The target is acyloxyacyl hydrolase from Nitrospiria, or possibly one domain of it.

Target sequence: MMVFQGPGHTKEIELISIGTRVGINSETLGIPPTEKEDFEQYDVFAVIGLPWSWEFPSGWEIRWRLNATAGALRAAGDTGFITELSPGLSFTKPSWNLTFDLGGGWAYLSDYKFGKQDIGGPFQIIGHGGLTYHLPWHVSIGWRFHHMSDATIYGTDNRGVDLHMLELSYRF

Starting binder sequence: NYEPDRLSPSERRRHIRRFFELLRENLRRSDISSDLEGLARTVMSVITRLALQLAAERAREAA

Here is the predicted structure of the unmutated complex.
Amino acid sequence: MMVFQGPGHTKEIELISIGTRVGINSETLGIPPTEKEDFEQYDVFAVIGLPWSWEFPSGWEIRWRLNATAGALRAAGDTGFITELSPGLSFTKPSWNLTFDLGGGWAYLSDYKFGKQDIGGPFQIIGHGGLTYHLPWHVSIGWRFHHMSDATIYGTDNRGVDLHMLELSYRF
Amino acid sequence: NYEPDRLSPSERRRHIRRFFELLRENLRRSDISSDLEGLARTVMSVITRLALQLAAERAREAA
Repeated sequence: MMVFQGPGHTKEIELISIGTRVGINSETLGIPPTEKEDFEQYDVFAVIGLPWSWEFPSGWEIRWRLNATAGALRAAGDTGFITELSPGLSFTKPSWNLTFDLGGGWAYLSDYKFGKQDIGGPFQIIGHGGLTYHLPWHVSIGWRFHHMSDATIYGTDNRGVDLHMLELSYRF
Repeated sequence: NYEPDRLSPSERRRHIRRFFELLRENLRRSDISSDLEGLARTVMSVITRLALQLAAERAREAA
């Protein structure tokens, strides 16, 4: 018999992890480019657990999370500040030491013109998905695909930025 | 490690306190160069130091 522990079970809002990320676009990896410049992003992030969760007898846990980041976005010799806020869902199987997550939200850029590439404006829409492996000593490592675009807010011809990111974090 | 490594509320507060204590220590040493990439490196250093301290504690407890 399945026991329901999902949305009706409210957890406290809590800091789940803090970490750092480094990202590069696909052209830097030799994959056909969608950007006009080589982008790099270096940031720190915090993952905040939200109250709504679902736990299954099988050991799977689904939880709403809020992701916040701050860092640098860099291309064409210029460096700009980027900050992000994105709600999302995590899917954790503790016996596998693994979390998959998806999220979407917003980014703000201090600079949005980098050499040949005009991202469009300071307000951007982000979407991302990641796979995180949990190591001993409260350390986690992860990979993330991160999409950023203005969703035509600033016009129809602006190019967004897609990054592959590596992550290192500490779990609380 | 998920179940054995879950923290009680008091343990969680202790781990958070230690993390930010180390972060503050590293920031006072000007580990941040003057750019945001330096902050990312500083956080990486803090994570590494905490992990090594926990590994040393567990090695001593097992002895």

All structures and binding effects here are model predictions, and experiments might show something different.

## Round 1

With p.Leu36Ala and p.Leu39Met, both in its second helix, the binder outperforms the starting design in silico. Leu36 lies against target Gly71, Ala72 and Phe81; the smaller alanine gives up Phe81 and meets Tyr42. Met39 only grazes target Val44, which leucine contacts more fully. Less bulk at 36 may let the helix settle closer, though neither mutation is tested alone. This design becomes the incumbent.

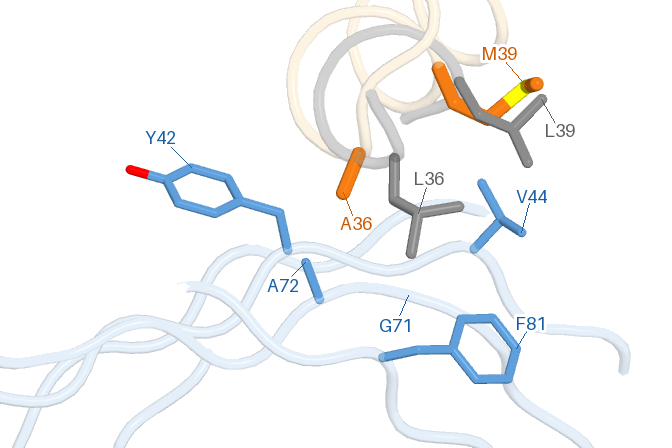
Mutations p.Leu36Ala and p.Leu39Met near target Tyr42, Val44, Gly71, Ala72 and Phe81, with old side chains gray, new ones orange and target residues blue. Here and below, any dashes link polar atoms that lie close in one sampled model; the text counts only contacts that most of the models share.

## Round 2

The pair p.Tyr2Leu and p.Ile47Met is far inferior to the incumbent by the score. The model can no longer place the binder reliably. Tyr2, in the N-terminal loop, has no persistent contact in the incumbent, whereas Ile47 in the second helix rests on target Leu168, Ser169 and Tyr170. Flexible methionine may fit that strand less well than branched isoleucine, but either mutation could be responsible.

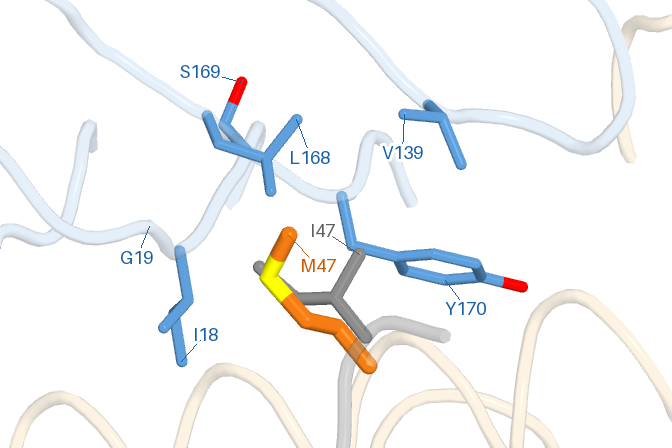
Mutation p.Ile47Met near target Leu168, Ser169 and Tyr170.

## Round 3

Together, p.Leu7Val and p.Arg12Asn are expected to reduce affinity sharply. Loop residue Leu7 normally covers target His138 and Phe172. Arg12, in the first helix, forms a salt bridge with target Glu14 and hydrogen bonds to the backbone of Leu15 and Phe172. Asparagine lacks arginine's reach and charge, which may explain why no reliable binding mode emerges.

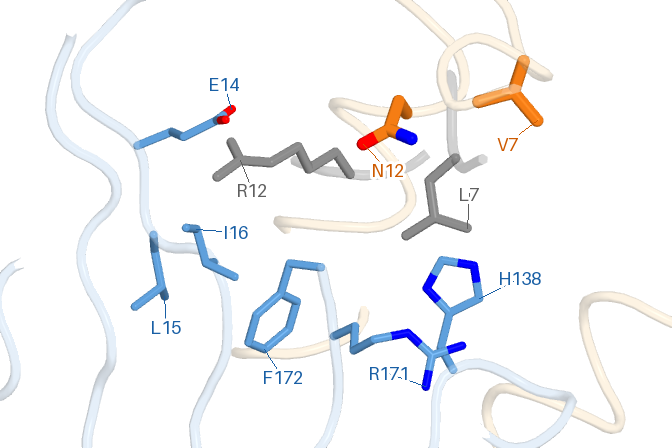
Mutations p.Arg12Asn and p.Leu7Val, overlaid on the earlier pose, near target Glu14, Leu15, His138 and Phe172.

## Round 4

A variant carrying p.Tyr2Glu and p.Arg12Tyr underperforms badly in silico. Its position on the target is again uncertain. Tyrosine is large but uncharged, so it cannot reproduce the salt bridge from Arg12 to target Glu14. Both replacements of Tyr2 also accompany a lost pose, so that residue may matter despite its lack of stable contacts.

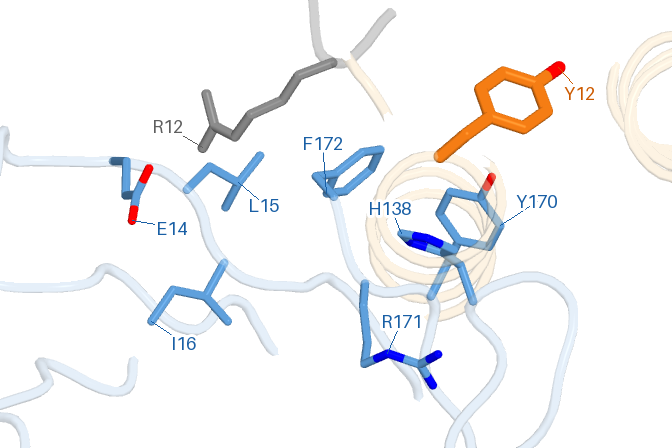
Mutation p.Arg12Tyr, overlaid on the earlier pose, near target Glu14, Leu15 and Phe172.

## Round 5

The combination of p.Asp5Glu, p.Ser34Gly and p.Arg49Glu is expected to enhance affinity. Glu5 retains aspartate's backbone hydrogen bond to target His138, while positions 34 and 49 have no lasting target contact before or after. Binder Tyr2 and Glu3 gain backbone hydrogen bonds to target Asn97, although Arg12 loses its bond to target Leu15. A better-seated N-terminal loop is a plausible cause. All three mutations enter the incumbent.

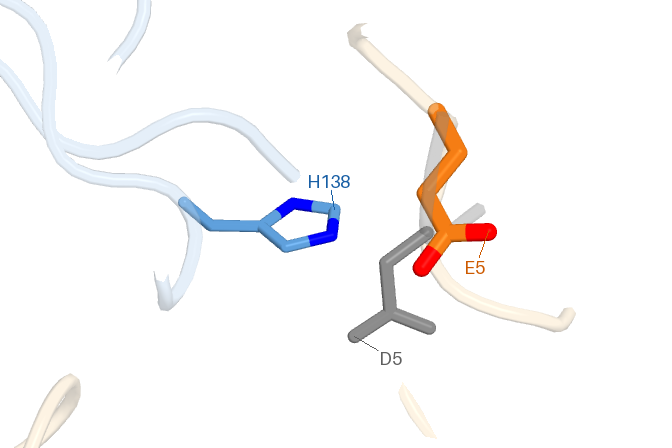
Mutation p.Asp5Glu beside target His138, with the old binder overlaid on the new pose.

## Round 6

Introducing p.Glu5Thr and p.Ala40Thr gives a design that is inferior by the score. Thr40, in the second helix, hydrogen bonds to target Thr20, which alanine only brushes. Thr5 touches target Phe172 but drops the bond to His138, and binder Arg6 loses a salt bridge with target Glu14. Disruption of the loop may outweigh the added bond.

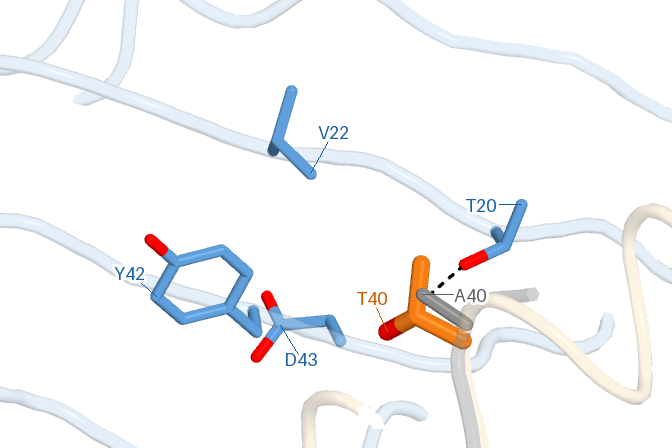
Mutation p.Ala40Thr near target Thr20, Tyr42 and Asp43.

## Round 7

Predicted affinity falls steeply with p.Glu3Asn and p.Val43Asn. Val43, in the second helix, sits against target Gly19, Thr20 and Val44; asparagine keeps only Val44. Asn3 loses the backbone bond to target Asn97, and the whole binder shifts. A polar amide probably suits this largely nonpolar patch poorly, though the loop mutation may contribute.

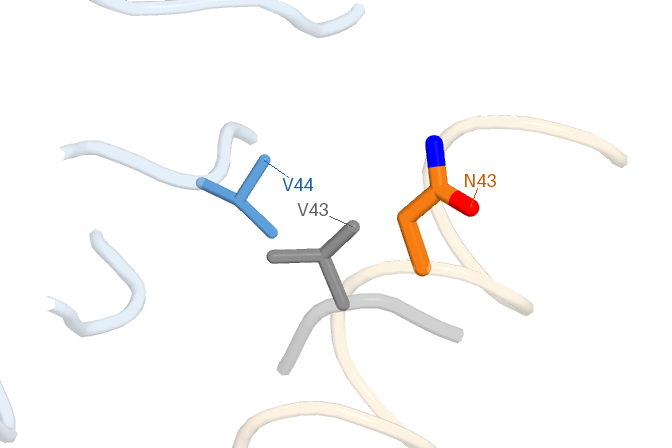
Mutation p.Val43Asn beside target Val44, with the old binder overlaid on the new pose.

## Round 8

The triple mutant p.Phe20Met, p.Leu50Val and p.Leu54Ile greatly underperforms the incumbent in silico. Methionine in the first helix loses the contact between Phe20 and target Ile18. In the second helix, Val50 still meets target Tyr170, and Ile54 adds Tyr170 to its contacts with Trp137 and His138. Several hydrogen bonds from the binder's N-terminal loop disappear. Losing the aromatic ring may matter, as may adding β-branched residues, which favor helices less than leucine does.

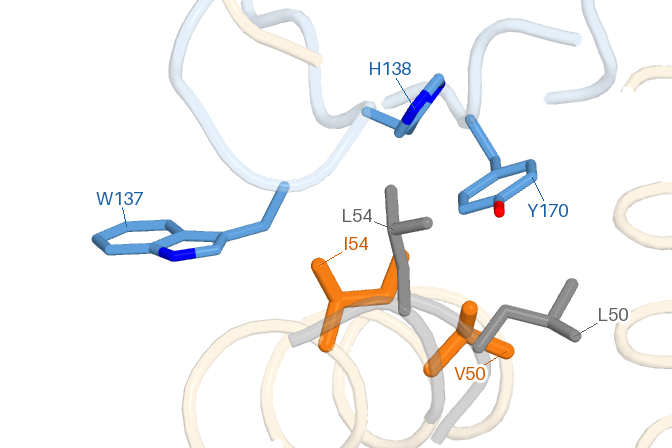
Mutations p.Leu54Ile and p.Leu50Val near target Trp137, His138 and Tyr170.

## Round 9

By the score, the loop mutations p.Pro4Asp and p.Ile32Ser produce a superior design. Pro4 contacts target Pro94, Asn97 and His134, whereas aspartate makes no lasting contact; position 32 stays unengaged. Binder Asn1 now settles against target Asn97 and His134, bonding to the latter's backbone, while Glu3 and Glu5 lose backbone bonds. Removing the rigid proline may let the terminus rearrange favorably. Both mutations are carried forward.

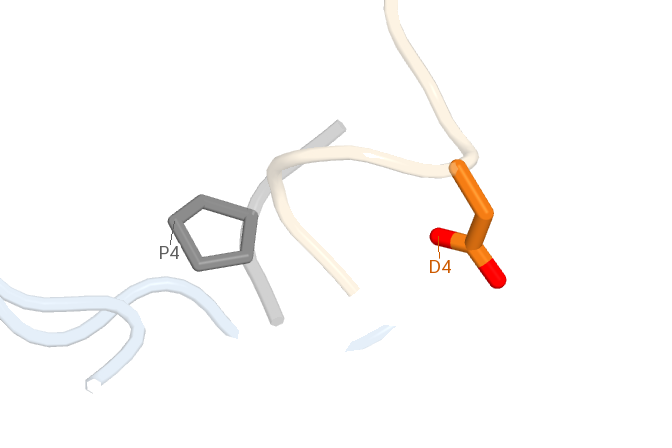
Mutation p.Pro4Asp, with the old binder overlaid on the new pose and no target residue close enough to draw.

## Round 10

Mutations p.His15Leu and p.Ala51Arg are expected to reduce affinity. Leu15, in the first helix, preserves histidine's contacts with target His138, Tyr170 and Phe172 but cannot hydrogen bond to Tyr170. Arg51, in the second helix, presses against target Trp137 and Val139, which alanine scarcely reaches. Losing histidine's polar ring could be costly, as could placing a bulky, charged group beside hydrophobic residues.

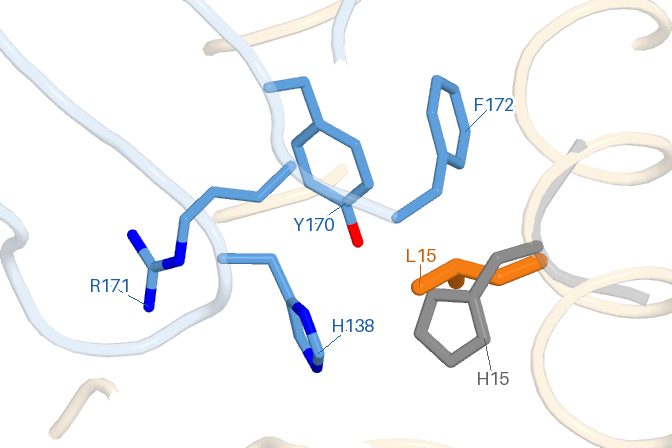
Mutation p.His15Leu near target His138, Tyr170 and Phe172.

## Round 11

With p.Ala40Ser, p.Thr42Ala and p.Met44Ala, all in the second helix, the design roughly matches the incumbent in silico. Ser40 gains a hydrogen bond to target Thr20, while Ala44 keeps only a light touch on Thr20 and Leu168, where methionine fits closely. Binder position 42 remains out of contact. The effects may cancel or may each be small, and the incumbent stays.

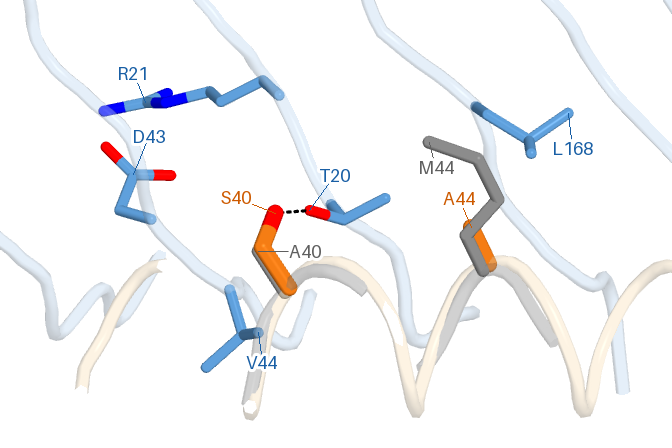
Mutations p.Ala40Ser and p.Met44Ala near target Thr20, Asp43, Val44 and Leu168.

## Round 12

The set p.Glu3Leu, p.His15Arg and p.Ala51Met proves markedly inferior by the score. Leu3 removes a like-charge pairing with target Glu61 and touches Pro94, but binder Asn1 and Leu7 lose contacts. Arg15 retains the hydrogen bond to target Tyr170 while losing close packing with Tyr170 and Phe172. Met51 leans on target Trp137 and Val139. Taken with round 10, this suggests that position 15 needs both histidine's shape and its bond, or that position 51 tolerates little bulk.

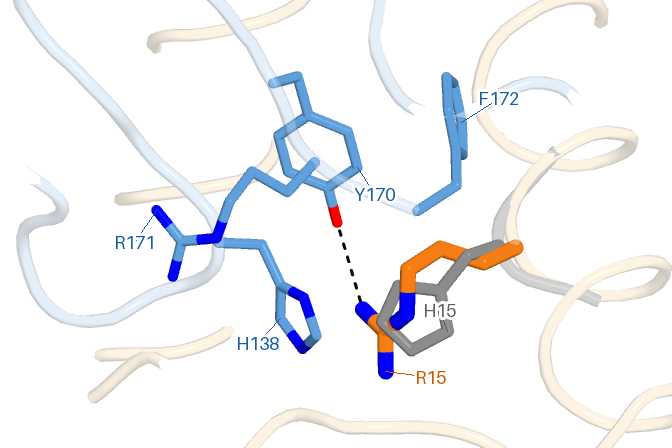
Mutation p.His15Arg near target His138, Tyr170 and Phe172.

## Round 13

The conservative pair p.Leu7Ile and p.Leu50Ile underperforms in silico. Ile7 still contacts target His138 and Phe172, and Ile50 still meets target Tyr170, but binder His15 loses touch with Phe172. The contacts explain little here; leucine's shape may simply fit better at one or both sites.

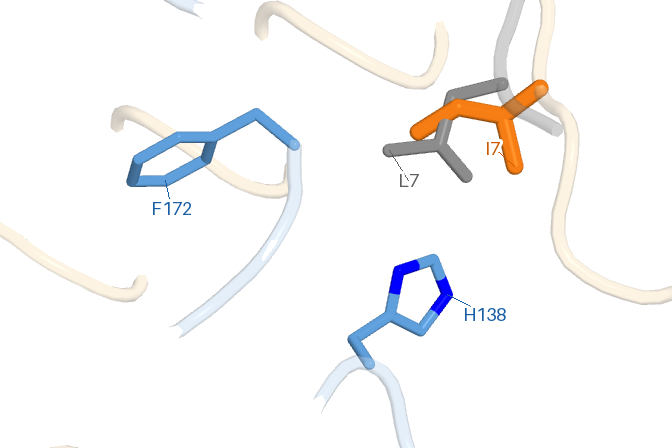
Mutation p.Leu7Ile beside target His138 and Phe172.

## Round 14

A large drop in affinity is predicted for p.Glu5Lys, p.Leu7Lys and p.Arg12Glu. The model finds no dependable placement for this binder. In the incumbent, Glu5 forms a salt bridge with target Arg171, and Arg12 with target Glu14. Reversing both charges would turn attraction into repulsion, while Lys7 puts a charge where leucine covers target Phe172. Any of these could unseat the binder.

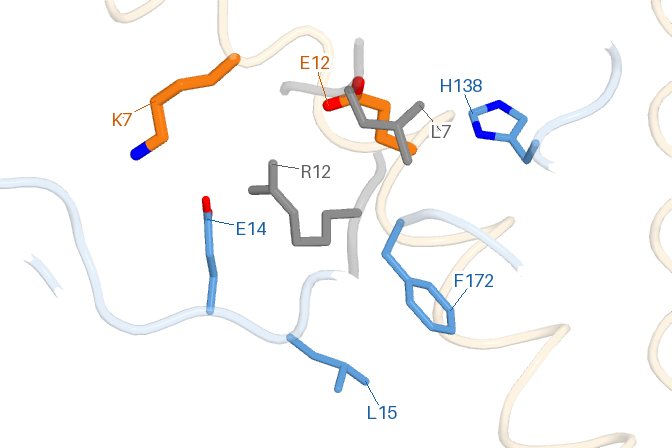
Mutations p.Arg12Glu and p.Leu7Lys, overlaid on the earlier pose, near target Glu14, His138 and Phe172.

## Round 15

Expected affinity is essentially unchanged by p.Asn1Ser and p.Ser45Ala. Ser1 has less packing than asparagine, but keeps the contact with target Pro136 and the hydrogen bond to the backbone of His134, and adds a backbone bond to Asn97. Binder position 45 does not engage the target in either form. Either small polar residue seems adequate at the terminus, and the incumbent is retained.

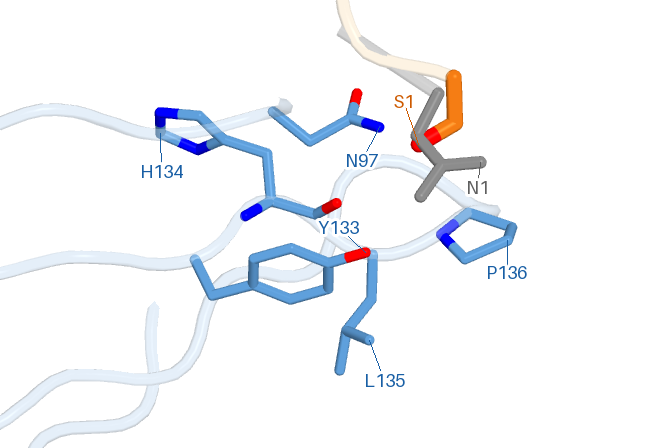
Mutation p.Asn1Ser near target Asn97, His134 and Pro136.

## Round 16

The variant with p.Ala40Lys and p.Leu50Gly is inferior to the incumbent by the score. Lys40 reaches target Tyr42 and Ala72, in place of alanine's light contacts around Thr20. Gly50 has no side chain to meet target Tyr170, and binder His15 and Phe19 also lose their packing with that ring. Uncovering Tyr170 is a plausible cost, and glycine may weaken the helix.

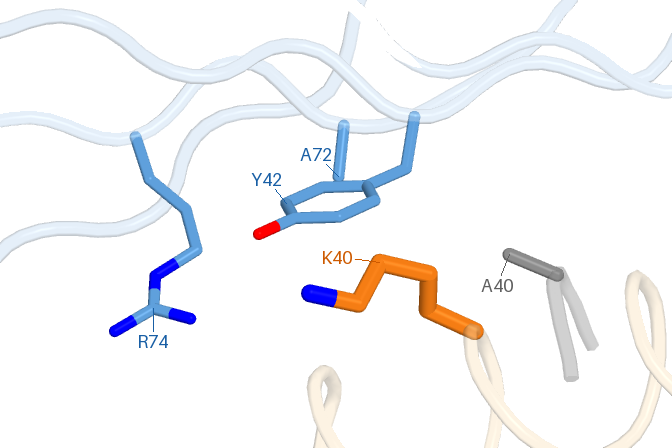
Mutation p.Ala40Lys near target Tyr42, Ala72 and Arg74, with the old binder overlaid on the new pose.

## Final design and target preferences

The best design comes from round 9 and carries p.Pro4Asp, p.Asp5Glu, p.Ile32Ser, p.Ser34Gly, p.Leu36Ala, p.Leu39Met and p.Arg49Glu. It far outperforms the starting design in silico, and its interface is predicted with confidence.

Final binder sequence: NYEDERLSPSERRRHIRRFFELLRENLRRSDSSGDAEGMARTVMSVITELALQLAAERAREAA

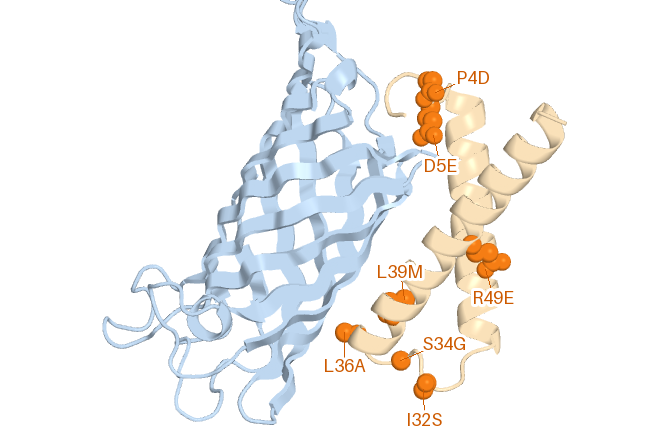
The final complex, with the target pale blue, the binder pale orange and side chains that differ from the start shown as orange spheres.

Because every round combines mutations, preferences at single positions are inferences. The predictions favor a hydrophobic binder face across the target's strands: Phe19 and Phe20 on target Ile18, Val43 on Gly19 and Val44, Ile47 on Leu168 through Tyr170, Leu50 on Tyr170 and Leu54 on Trp137. Around target His138 and Phe172, they favor binder Leu7 and His15, the latter also hydrogen bonding to target Tyr170.

Complementary charges border this face, with binder Arg12 opposite target Glu14 and binder Glu5 opposite target Arg171. The model also favors small residues at binder positions 36, 40 and 51, and an N-terminal loop with a small polar first residue, Tyr2 and no proline at 4.

The predictions argue against replacing Arg12, reversing the paired charges, putting a polar residue at 43, or exchanging interface leucines for β-branched residues. An added contact or hydrogen bond does not by itself ensure higher predicted affinity.